# Substitutions in a minibinder against ribonuclease VapC

The target is the archaeal ribonuclease VapC: MKLFIDTNLFVYLLTKTPEDEKKIVTFYAELIENHDLYTSPLVLDETIHVAKKKYGVHYELSIEFIDEKVLPYVEVLPLTVFDYLTARLIITKYNLRPSDALHVAVIENNGLQAIVSEDEDFDVLPLKRVWLGD

The starting design is an 81-residue minibinder: MSSSSSDDEEREALKEMLEALIGILIRLLEKYLEAIKDYKRRKRENEDKEKVKKEFKKKMEKFGKKFELILFYIFSAAKRL

Modelled complex:
């Protein structure tokens, strides 16, 4: 499948505890094994921001993680004005956060098939959500 | 005495992770072998040889990247055992 990766997977990979490491690492490895993976610059920006603000991870470490463990395996789709034009309809129809609506817009505008996300807020959409334990 | 029960739990989790990652590596190697067989077949079947070669090289580059990541996690886990 063609899967869009949301911020929370990258944050978990960057900040995983020993207890969660098996589940998170194995899940990412299985996604890379079996699927075509996509994301957007907005997700990369959110990953760096959340890692710093919530977990105290310095920007340099987040950038190293993205450059070495994300970019070789995940295609980064451009974010364009067409994504905003799609997202504004999603915001008004489903009452999603604007950033989440932009993720959905990129999915729709690029013909992707599902979102990889812990966030159950996406479940209001006719969009498949994939997460640990399905 | 029982000074390391949390260490035993961590070690078991690392072993389980290592087993899962090795399973993924085996499946990737099987896919790689099938790609080699497909490349040889397409060359024999008089397909556009330049196109076949270009597509094979691109596929091998993708497999190479995936092997690097999986091996990184395998060696990282093995070092901690």
């Amino acid at each position: 499948m063609k899967l869009f990766i949301d911020t929370n997977l990258f944050v978990y990979l960057l900040t995983k505890t020993p207890e969660d490491e098996k589940k998170i690492v194995t899940f990412y490895a299985e996604l890379i094994e079996n699927h075509d993976l996509y994301t957007s610059p907005l997700v990369l920006d959110e990953t760096i921001h959340v890692a710093k603000k919530k977990y105290g991870v310095h920007y340099e470490l987040s950038i190293e993680f993205i450059d070495e463990k994300v970019l070789p395996y995940v295609e980064v789709l451009p974010l364009t004005v067409f994504d905003y034009l799609t997202a504004r309809l999603i915001i008004t129809k489903y009452n999603l956060r604007p950033s989440d609506a932009l993720h959905v817009a990129v999915i729709e505008n690029n013909g992707l098939q599902a979102i990889v996300s812990e966030d159950e807020d996406f479940d209001v959409l006719p969009l498949k959500r994939v997460w640990l334990g399905d | 005495m029982s000074s390391s029960s949390s260490d035993d739990e961590e070690r078991e989790a690392l072993k389980e992770m290592l087993e899962a990652l090795i399973g993924i590596l085996i499946r990737l190697l099987e896919k790689y072998l099938e790609a080699i067989k497909d490349y040889k077949r397409r060359k024999r079947e008089n397909e556009d040889k330049e196109k076949v070669k270009k597509e094979f090289k691109k596929k091998m580059e993708k497999f190479g990247k995936k092997f690097e990541l999986i091996l990184f996690y395998i060696f990282s886990a093995a070092k901690r055992l």

All structures and binding effects here are model predictions, and experiments might show otherwise.

1. Ala13Ser, Glu16Phe and Arg27His together are predicted to be very harmful relative to the starting design, which remains the reference, the best design so far. In the binder's first helix, Ala13 grazes the target's Lys22, while Glu16 and Arg27 form salt bridges with the target's Lys22 and Glu33. Phenylalanine and a mostly neutral histidine are poor replacements for those charges, a likely reason why the variant cannot be placed reliably on the target.

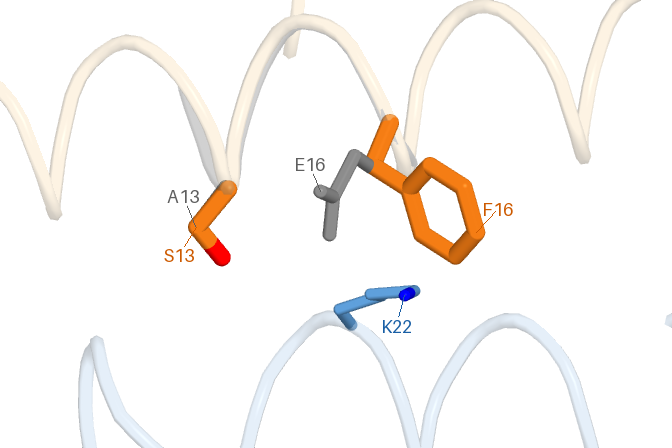
Glu16Phe and Ala13Ser by the target's Lys22, with the variant laid onto the earlier design's pose; old side chains are gray, new ones orange and target residues blue. Throughout, dashed lines are the polar contacts of just the one model drawn; the text goes by what most predictions agree on, which may be fewer bonds.

2. Lys31Tyr, on its own, is predicted to be harmful. Further along the first helix, Lys31 hydrogen-bonds to the backbone of the target's Glu33 and to its Asn34. With tyrosine, the binding mode becomes uncertain. A flexible chain ending in a charged amine can probably serve both partners in a way that a rigid ring cannot.

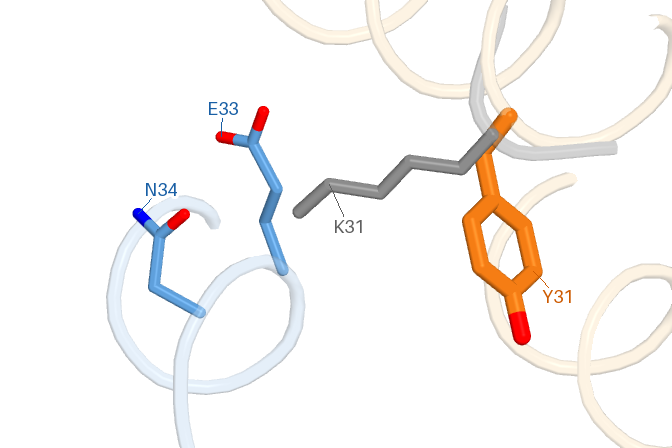
Lys31Tyr with the target's Glu33 and Asn34.

3. The next variant combines Ala13Val, Glu16Asp, Arg27Asn and Phe72Gln, and the predicted effect is harmful. Aspartate keeps its charge but has less reach toward the target's Lys22, and asparagine cannot form a salt bridge with the target's Glu33. In the second helix, glutamine replaces a ring that lies against the target's Lys69. No dependable complex emerges, and any of these changes could contribute.

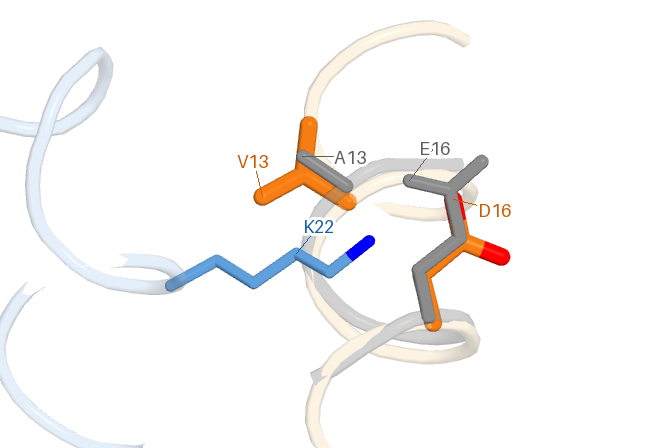
Glu16Asp and Ala13Val beside the target's Lys22.

4. Combining Ala13Ile, Ala20Asn and Tyr73Met is predicted to be harmful. Ile13 only brushes the target's Pro18 and Lys22, but Asn20 packs against its Thr26, and Met73 adds the target's Tyr28 to the existing Val25 contact. The losses lie nearby in the second helix: Lys65 gives up the target's Pro72 and a backbone hydrogen bond to the target's Tyr73, and Leu69 leaves Tyr28. Replacing a ring with flexible methionine may unsettle this helix, though that substitution is not isolated.

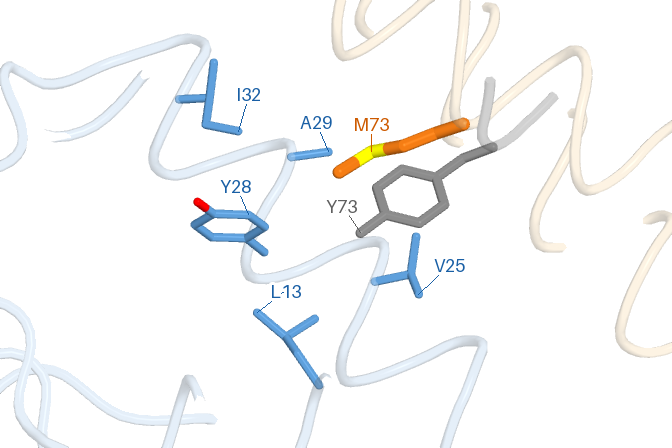
Tyr73Met among the target's Leu13, Val25, Tyr28, Ala29 and Ile32.

5. For Ala13Glu, Met17Lys and Arg27Lys, the prediction is a very harmful effect. The binder's Met17 lies against the target's Val25 and the side chains of Glu21 and Lys22. Lysine would bring a charge into that snug spot, while the substitution at 27 alters the partner of the target's Glu33. Both are plausible costs, but the modelled complex is too uncertain to separate them.

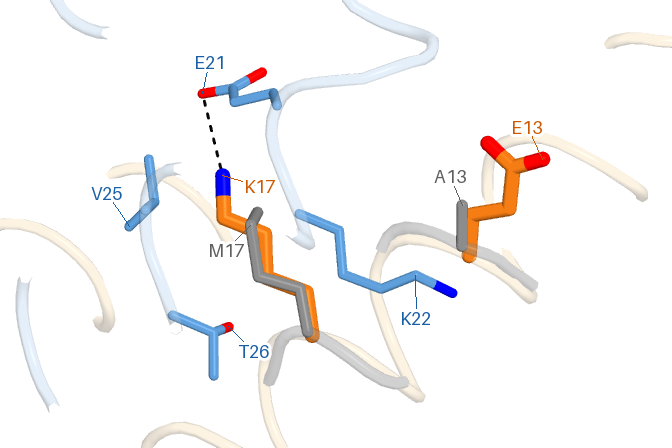
Met17Lys and Ala13Glu near the target's Glu21, Lys22, Val25 and Thr26.

6. Ala20Ile alone is predicted to be helpful. Alanine scarcely reaches the target's Thr26, whereas isoleucine packs against it, presumably filling a gap beside the threonine's methyl group. The binder's Glu16 stops packing against the target's Lys22 but keeps the salt bridge. This variant becomes the reference.

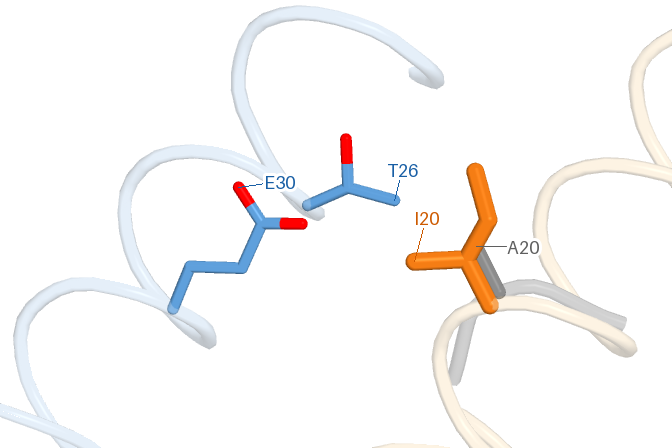
Ala20Ile with the target's Thr26 and Glu30.

7. Lys53Glu, Phe72Tyr, Tyr73Phe and Ser76Asp, all in the second helix, are predicted to be helpful as a group. Phe73 contacts the target's Tyr28 as well as Val25, suggesting that a ring without a hydroxyl sits better in this nonpolar patch. Tyr72 keeps the contact with the target's Lys69, Glu53 has no lasting target contact, and Asp76 comes close to the like charge of the target's Glu21. Elsewhere, the binder's Glu10 now meets the target's Pro18, and Lys62 forms a salt bridge with the target's Asp36. The credit cannot be divided, and all four pass into the new reference.

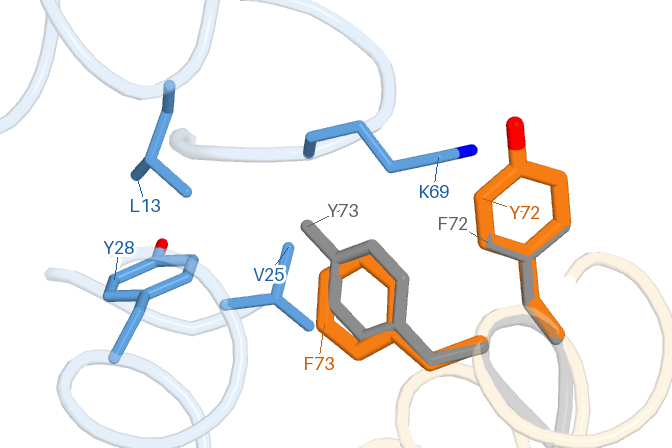
Tyr73Phe and Phe72Tyr with the target's Leu13, Val25, Tyr28 and Lys69.

8. A variant with Glu16His, Lys31Glu, Lys65Glu and Ile70Thr is predicted to be very harmful. In the reference, Lys31 has a salt bridge with the target's Glu33 on top of its hydrogen bonds, so reversing its charge should bring repulsion. The other substitutions remove the acid facing the target's Lys22, reverse a charge beside its Pro72 and Tyr73, and put a smaller, polar residue against its Ala29. The binder no longer settles into a trustworthy position.

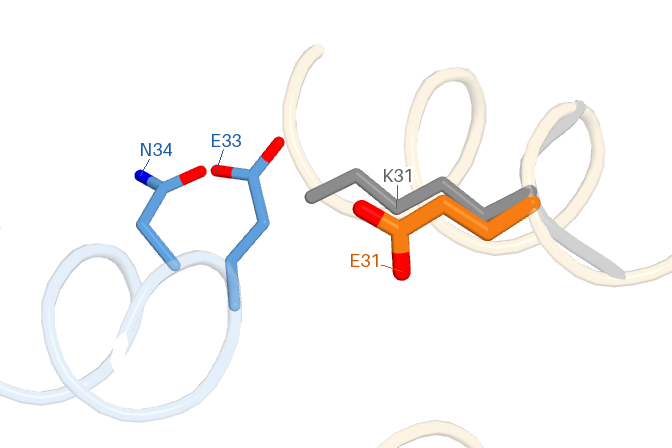
Lys31Glu by the target's Glu33 and Asn34, with the variant laid onto the earlier design's pose.

9. Glu12Lys is predicted to be harmless, performing about as well as the reference. Neither side chain at this first-helix position makes a persistent contact with the target, which probably explains why the charge reversal matters so little. It is not carried forward.

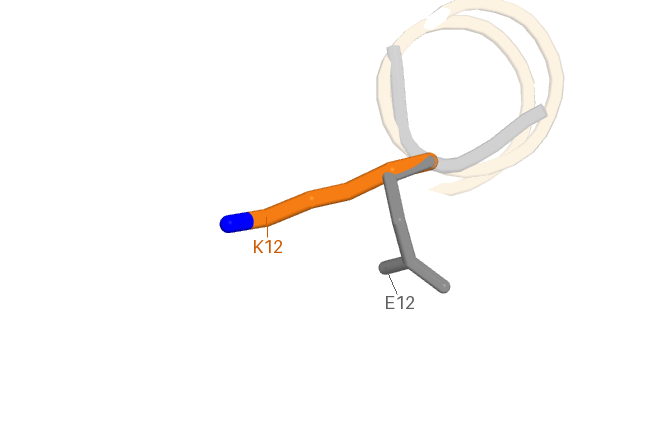
Glu12Lys, with no target residue close enough to be drawn.

10. Met17Leu, Arg27Lys, Lys31His and Asp76Asn come next, with a very harmful predicted result. Leucine preserves the nonpolar character at 17, and asparagine should ease any repulsion from the target's Glu21. However, both binder residues that form salt bridges with the target's Glu33 change at once. That is the likeliest cause, although no reliable arrangement of the complex is available to check it.

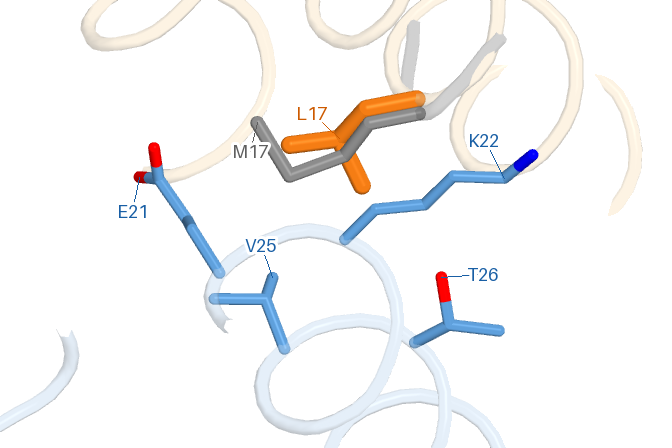
Met17Leu near the target's Glu21, Lys22, Val25 and Thr26.

11. Ala13Asp, Lys31His and Phe73Tyr are jointly predicted to be harmful. Asp13 gains a salt bridge with the target's Lys22, and the binder's Glu16 packs against that lysine again. But His31 only grazes the target's Glu33, losing lysine's salt bridge and hydrogen bonds. The restored tyrosine at 73 keeps the target's Val25 but loses Tyr28, and the binder's Glu10 leaves Pro18. These losses appear to outweigh the new charge pair.

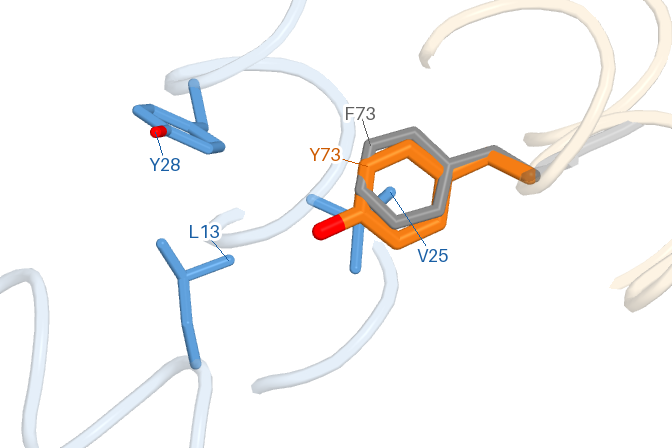
Phe73Tyr with the target's Leu13, Val25 and Tyr28.

12. With Glu9Lys, the predicted effect is harmless. This position, early in the first helix, has no stable contact with the target as either glutamate or lysine, so its charge seems to matter little. The reference keeps Glu9.

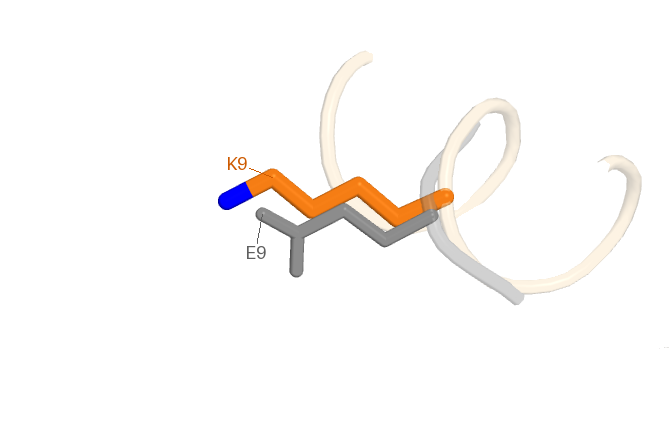
Glu9Lys, with no target residue near enough to be shown.

13. Arg27Lys, now by itself, is predicted to be harmful. Lysine still packs against the target's Glu33, but the salt bridge is gone. Positive charge alone is evidently not enough: arginine's longer reach and broad guanidinium group probably let it meet the carboxylate where lysine falls short. This may account for part of the damage in variants 5 and 10.

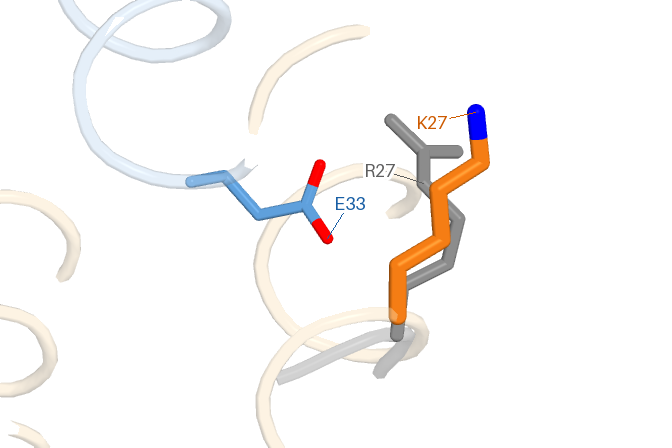
Arg27Lys beside the target's Glu33.

14. Together, Glu12Lys, Ala13Asp and Met17Leu are predicted to be harmless, with no clear gain. Lys12 stays out of contact, Asp13 again pairs with the target's Lys22, and Leu17 covers the target's Glu21, Lys22 and Val25 as methionine does. The binder's Ile24 loses its contact with the target's Glu30. The extra salt bridge may add little because the binder's Glu16 already serves Lys22. The reference is unchanged.

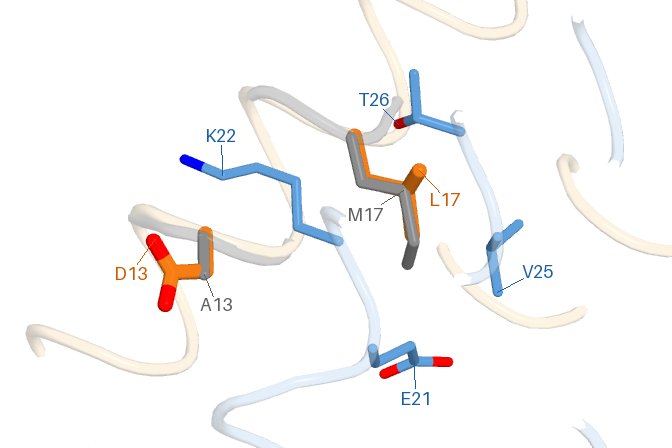
Met17Leu and Ala13Asp with the target's Glu21, Lys22, Val25 and Thr26.

15. The combination of Glu10Lys, Ala13Val, Arg27Lys and Glu68Arg is predicted to be very harmful. Lys10 loses the target's Pro18, and Lys27 hardly reaches its Glu33. Val13 and Arg68, like the residues they replace, only skim the target's Lys22 and Tyr73, respectively. The binder's Leu21 picks up the target's Thr26 while Ile70 loses Ala29, hinting at a shift in how the helices sit. Losing Arg27 is probably only part of the cost, since that alone does less damage.

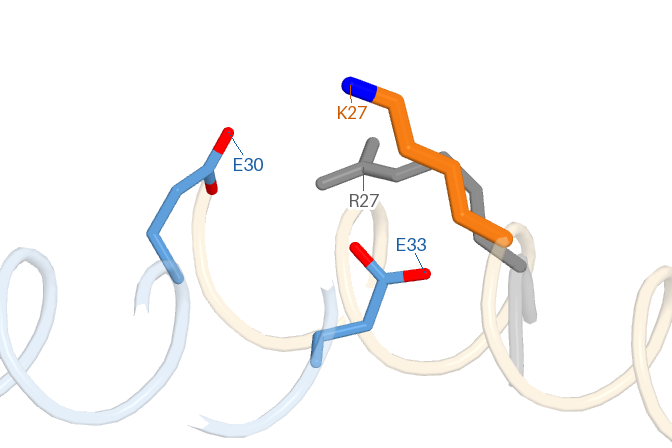
Arg27Lys with the target's Glu30 and Glu33.

16. Met17Leu returns with Lys37Glu and Lys79Ser, and the set is predicted to be helpful. Leu17 keeps methionine's contacts with the target's Glu21, Lys22 and Val25, while positions 37 and 79 have no sustained target contact before or after. The binder's Glu68 gains a hydrogen bond to the target's Tyr73, and Ile24 again loses Glu30. These contacts do not clearly explain the gain, and Leu17 brought no evident benefit in variant 14. All three substitutions enter the new reference.

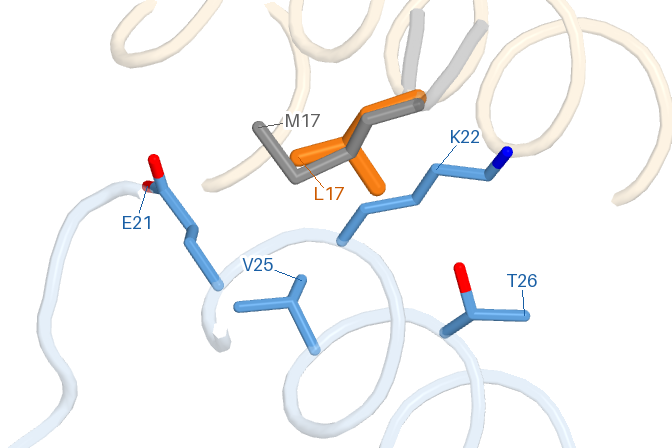
Met17Leu against the target's Glu21, Lys22, Val25 and Thr26.

17. The prediction for Lys54Glu is harmless, essentially level with the reference. This second-helix residue does not engage the target with either charge, much like positions 9 and 12. Lys54 is retained.

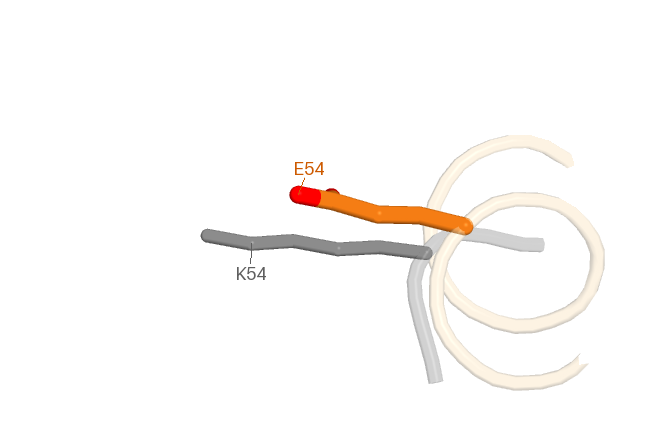
Lys54Glu, with no target residue within drawing range.

18. Ser3Gly, Ala13Asp and Lys31His make a variant predicted to be harmful. Position 3, in the binder's N-terminal loop, makes no regular target contact, and Asp13 once more pairs with the target's Lys22. His31 again trades lysine's bonds to the target's Glu33 and Asn34 for a glancing touch. Since Asp13 is tolerated in variant 14, the shorter, largely uncharged histidine is the likely culprit.

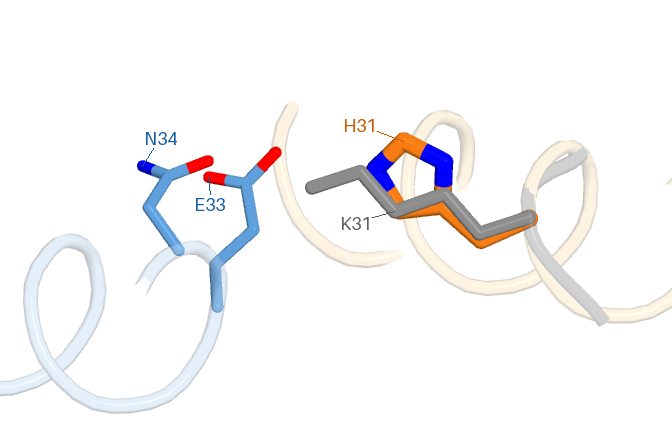
Lys31His with the target's Glu33 and Asn34.

19. Leu28Asn, Lys31Gln and Arg80His in combination are predicted to be very harmful. In the reference, Leu28 packs against the target's Glu33, Lys31 forms a salt bridge with it, and Arg80 forms another with the target's Glu21. The replacements remove a nonpolar side chain and both positive charges, and the binder's placement becomes uncertain. Glutamine can donate hydrogen bonds but offers no charge to Glu33, though its share of the damage is unknown.

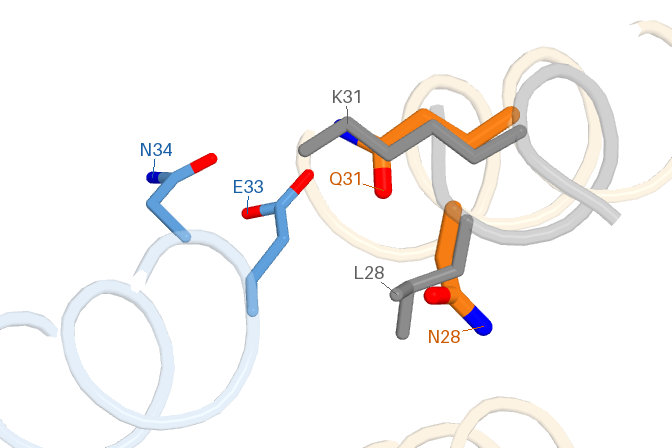
Lys31Gln and Leu28Asn near the target's Glu33 and Asn34.

The best design overall is variant 16: MSSSSSDDEEREALKELLEILIGILIRLLEKYLEAIEDYKRRKRENEDKEKVEKEFKKKMEKFGKKFELILYFIFDAASRL

It carries Met17Leu, Ala20Ile, Lys37Glu, Lys53Glu, Phe72Tyr, Tyr73Phe, Ser76Asp and Lys79Ser. It is predicted to be a large improvement on the starting design, with a confidently modelled interface.

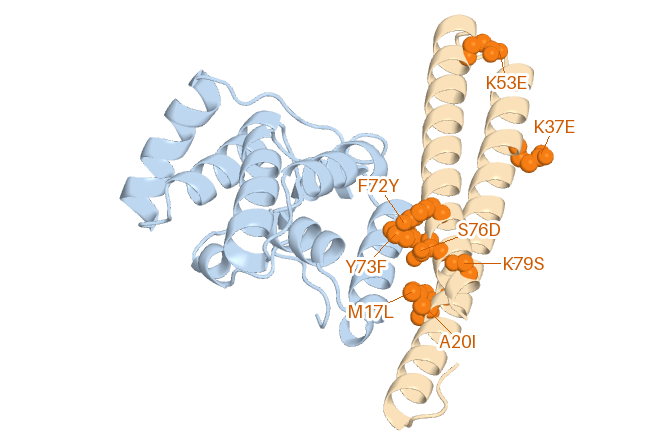
The whole final complex, with the target pale blue, the binder pale orange and side chains that differ from the start as orange spheres.

The predictions favor a binder that lays nonpolar side chains along the target's helix from Glu21 to Glu33. Leucine or methionine suits binder position 17 against the target's Val25, and isoleucine suits position 20 against Thr26, the only gain traced to a single substitution. Ile24 and Ile70 cover the target's Ala29, and Leu69 meets its Tyr28, Ile32 and Tyr73. Phenylalanine looks preferable at binder position 73, against Val25 and Tyr28, with an aromatic ring at 72 against the target's Lys69, although neither position is varied alone.

Around this core, the predictions favor long, charged side chains. The clearest need is at the target's Glu33 and Asn34, where the binder should keep arginine at 27 and lysine at 31, with Leu28 alongside. Every variant that replaces Arg27 or Lys31 fares worse, even with lysine at 27. The best design also pairs its Glu16, Lys62 and Arg80 with the target's Lys22, Asp36 and Glu21, and its Lys66 and Glu68 hydrogen-bond to the target's Ile32 backbone and Tyr73. These contacts are not tested individually.

The predictions argue against shortening or neutralizing the partners of the target's Glu33 and, less firmly, against putting charged or polar residues at binder positions 17 and 70. Asp76 is tolerated near the target's Glu21 but is not shown to be useful. Little is expected from an extra acid at binder position 13, or from charge reversals at 9, 12 and 54, away from the interface.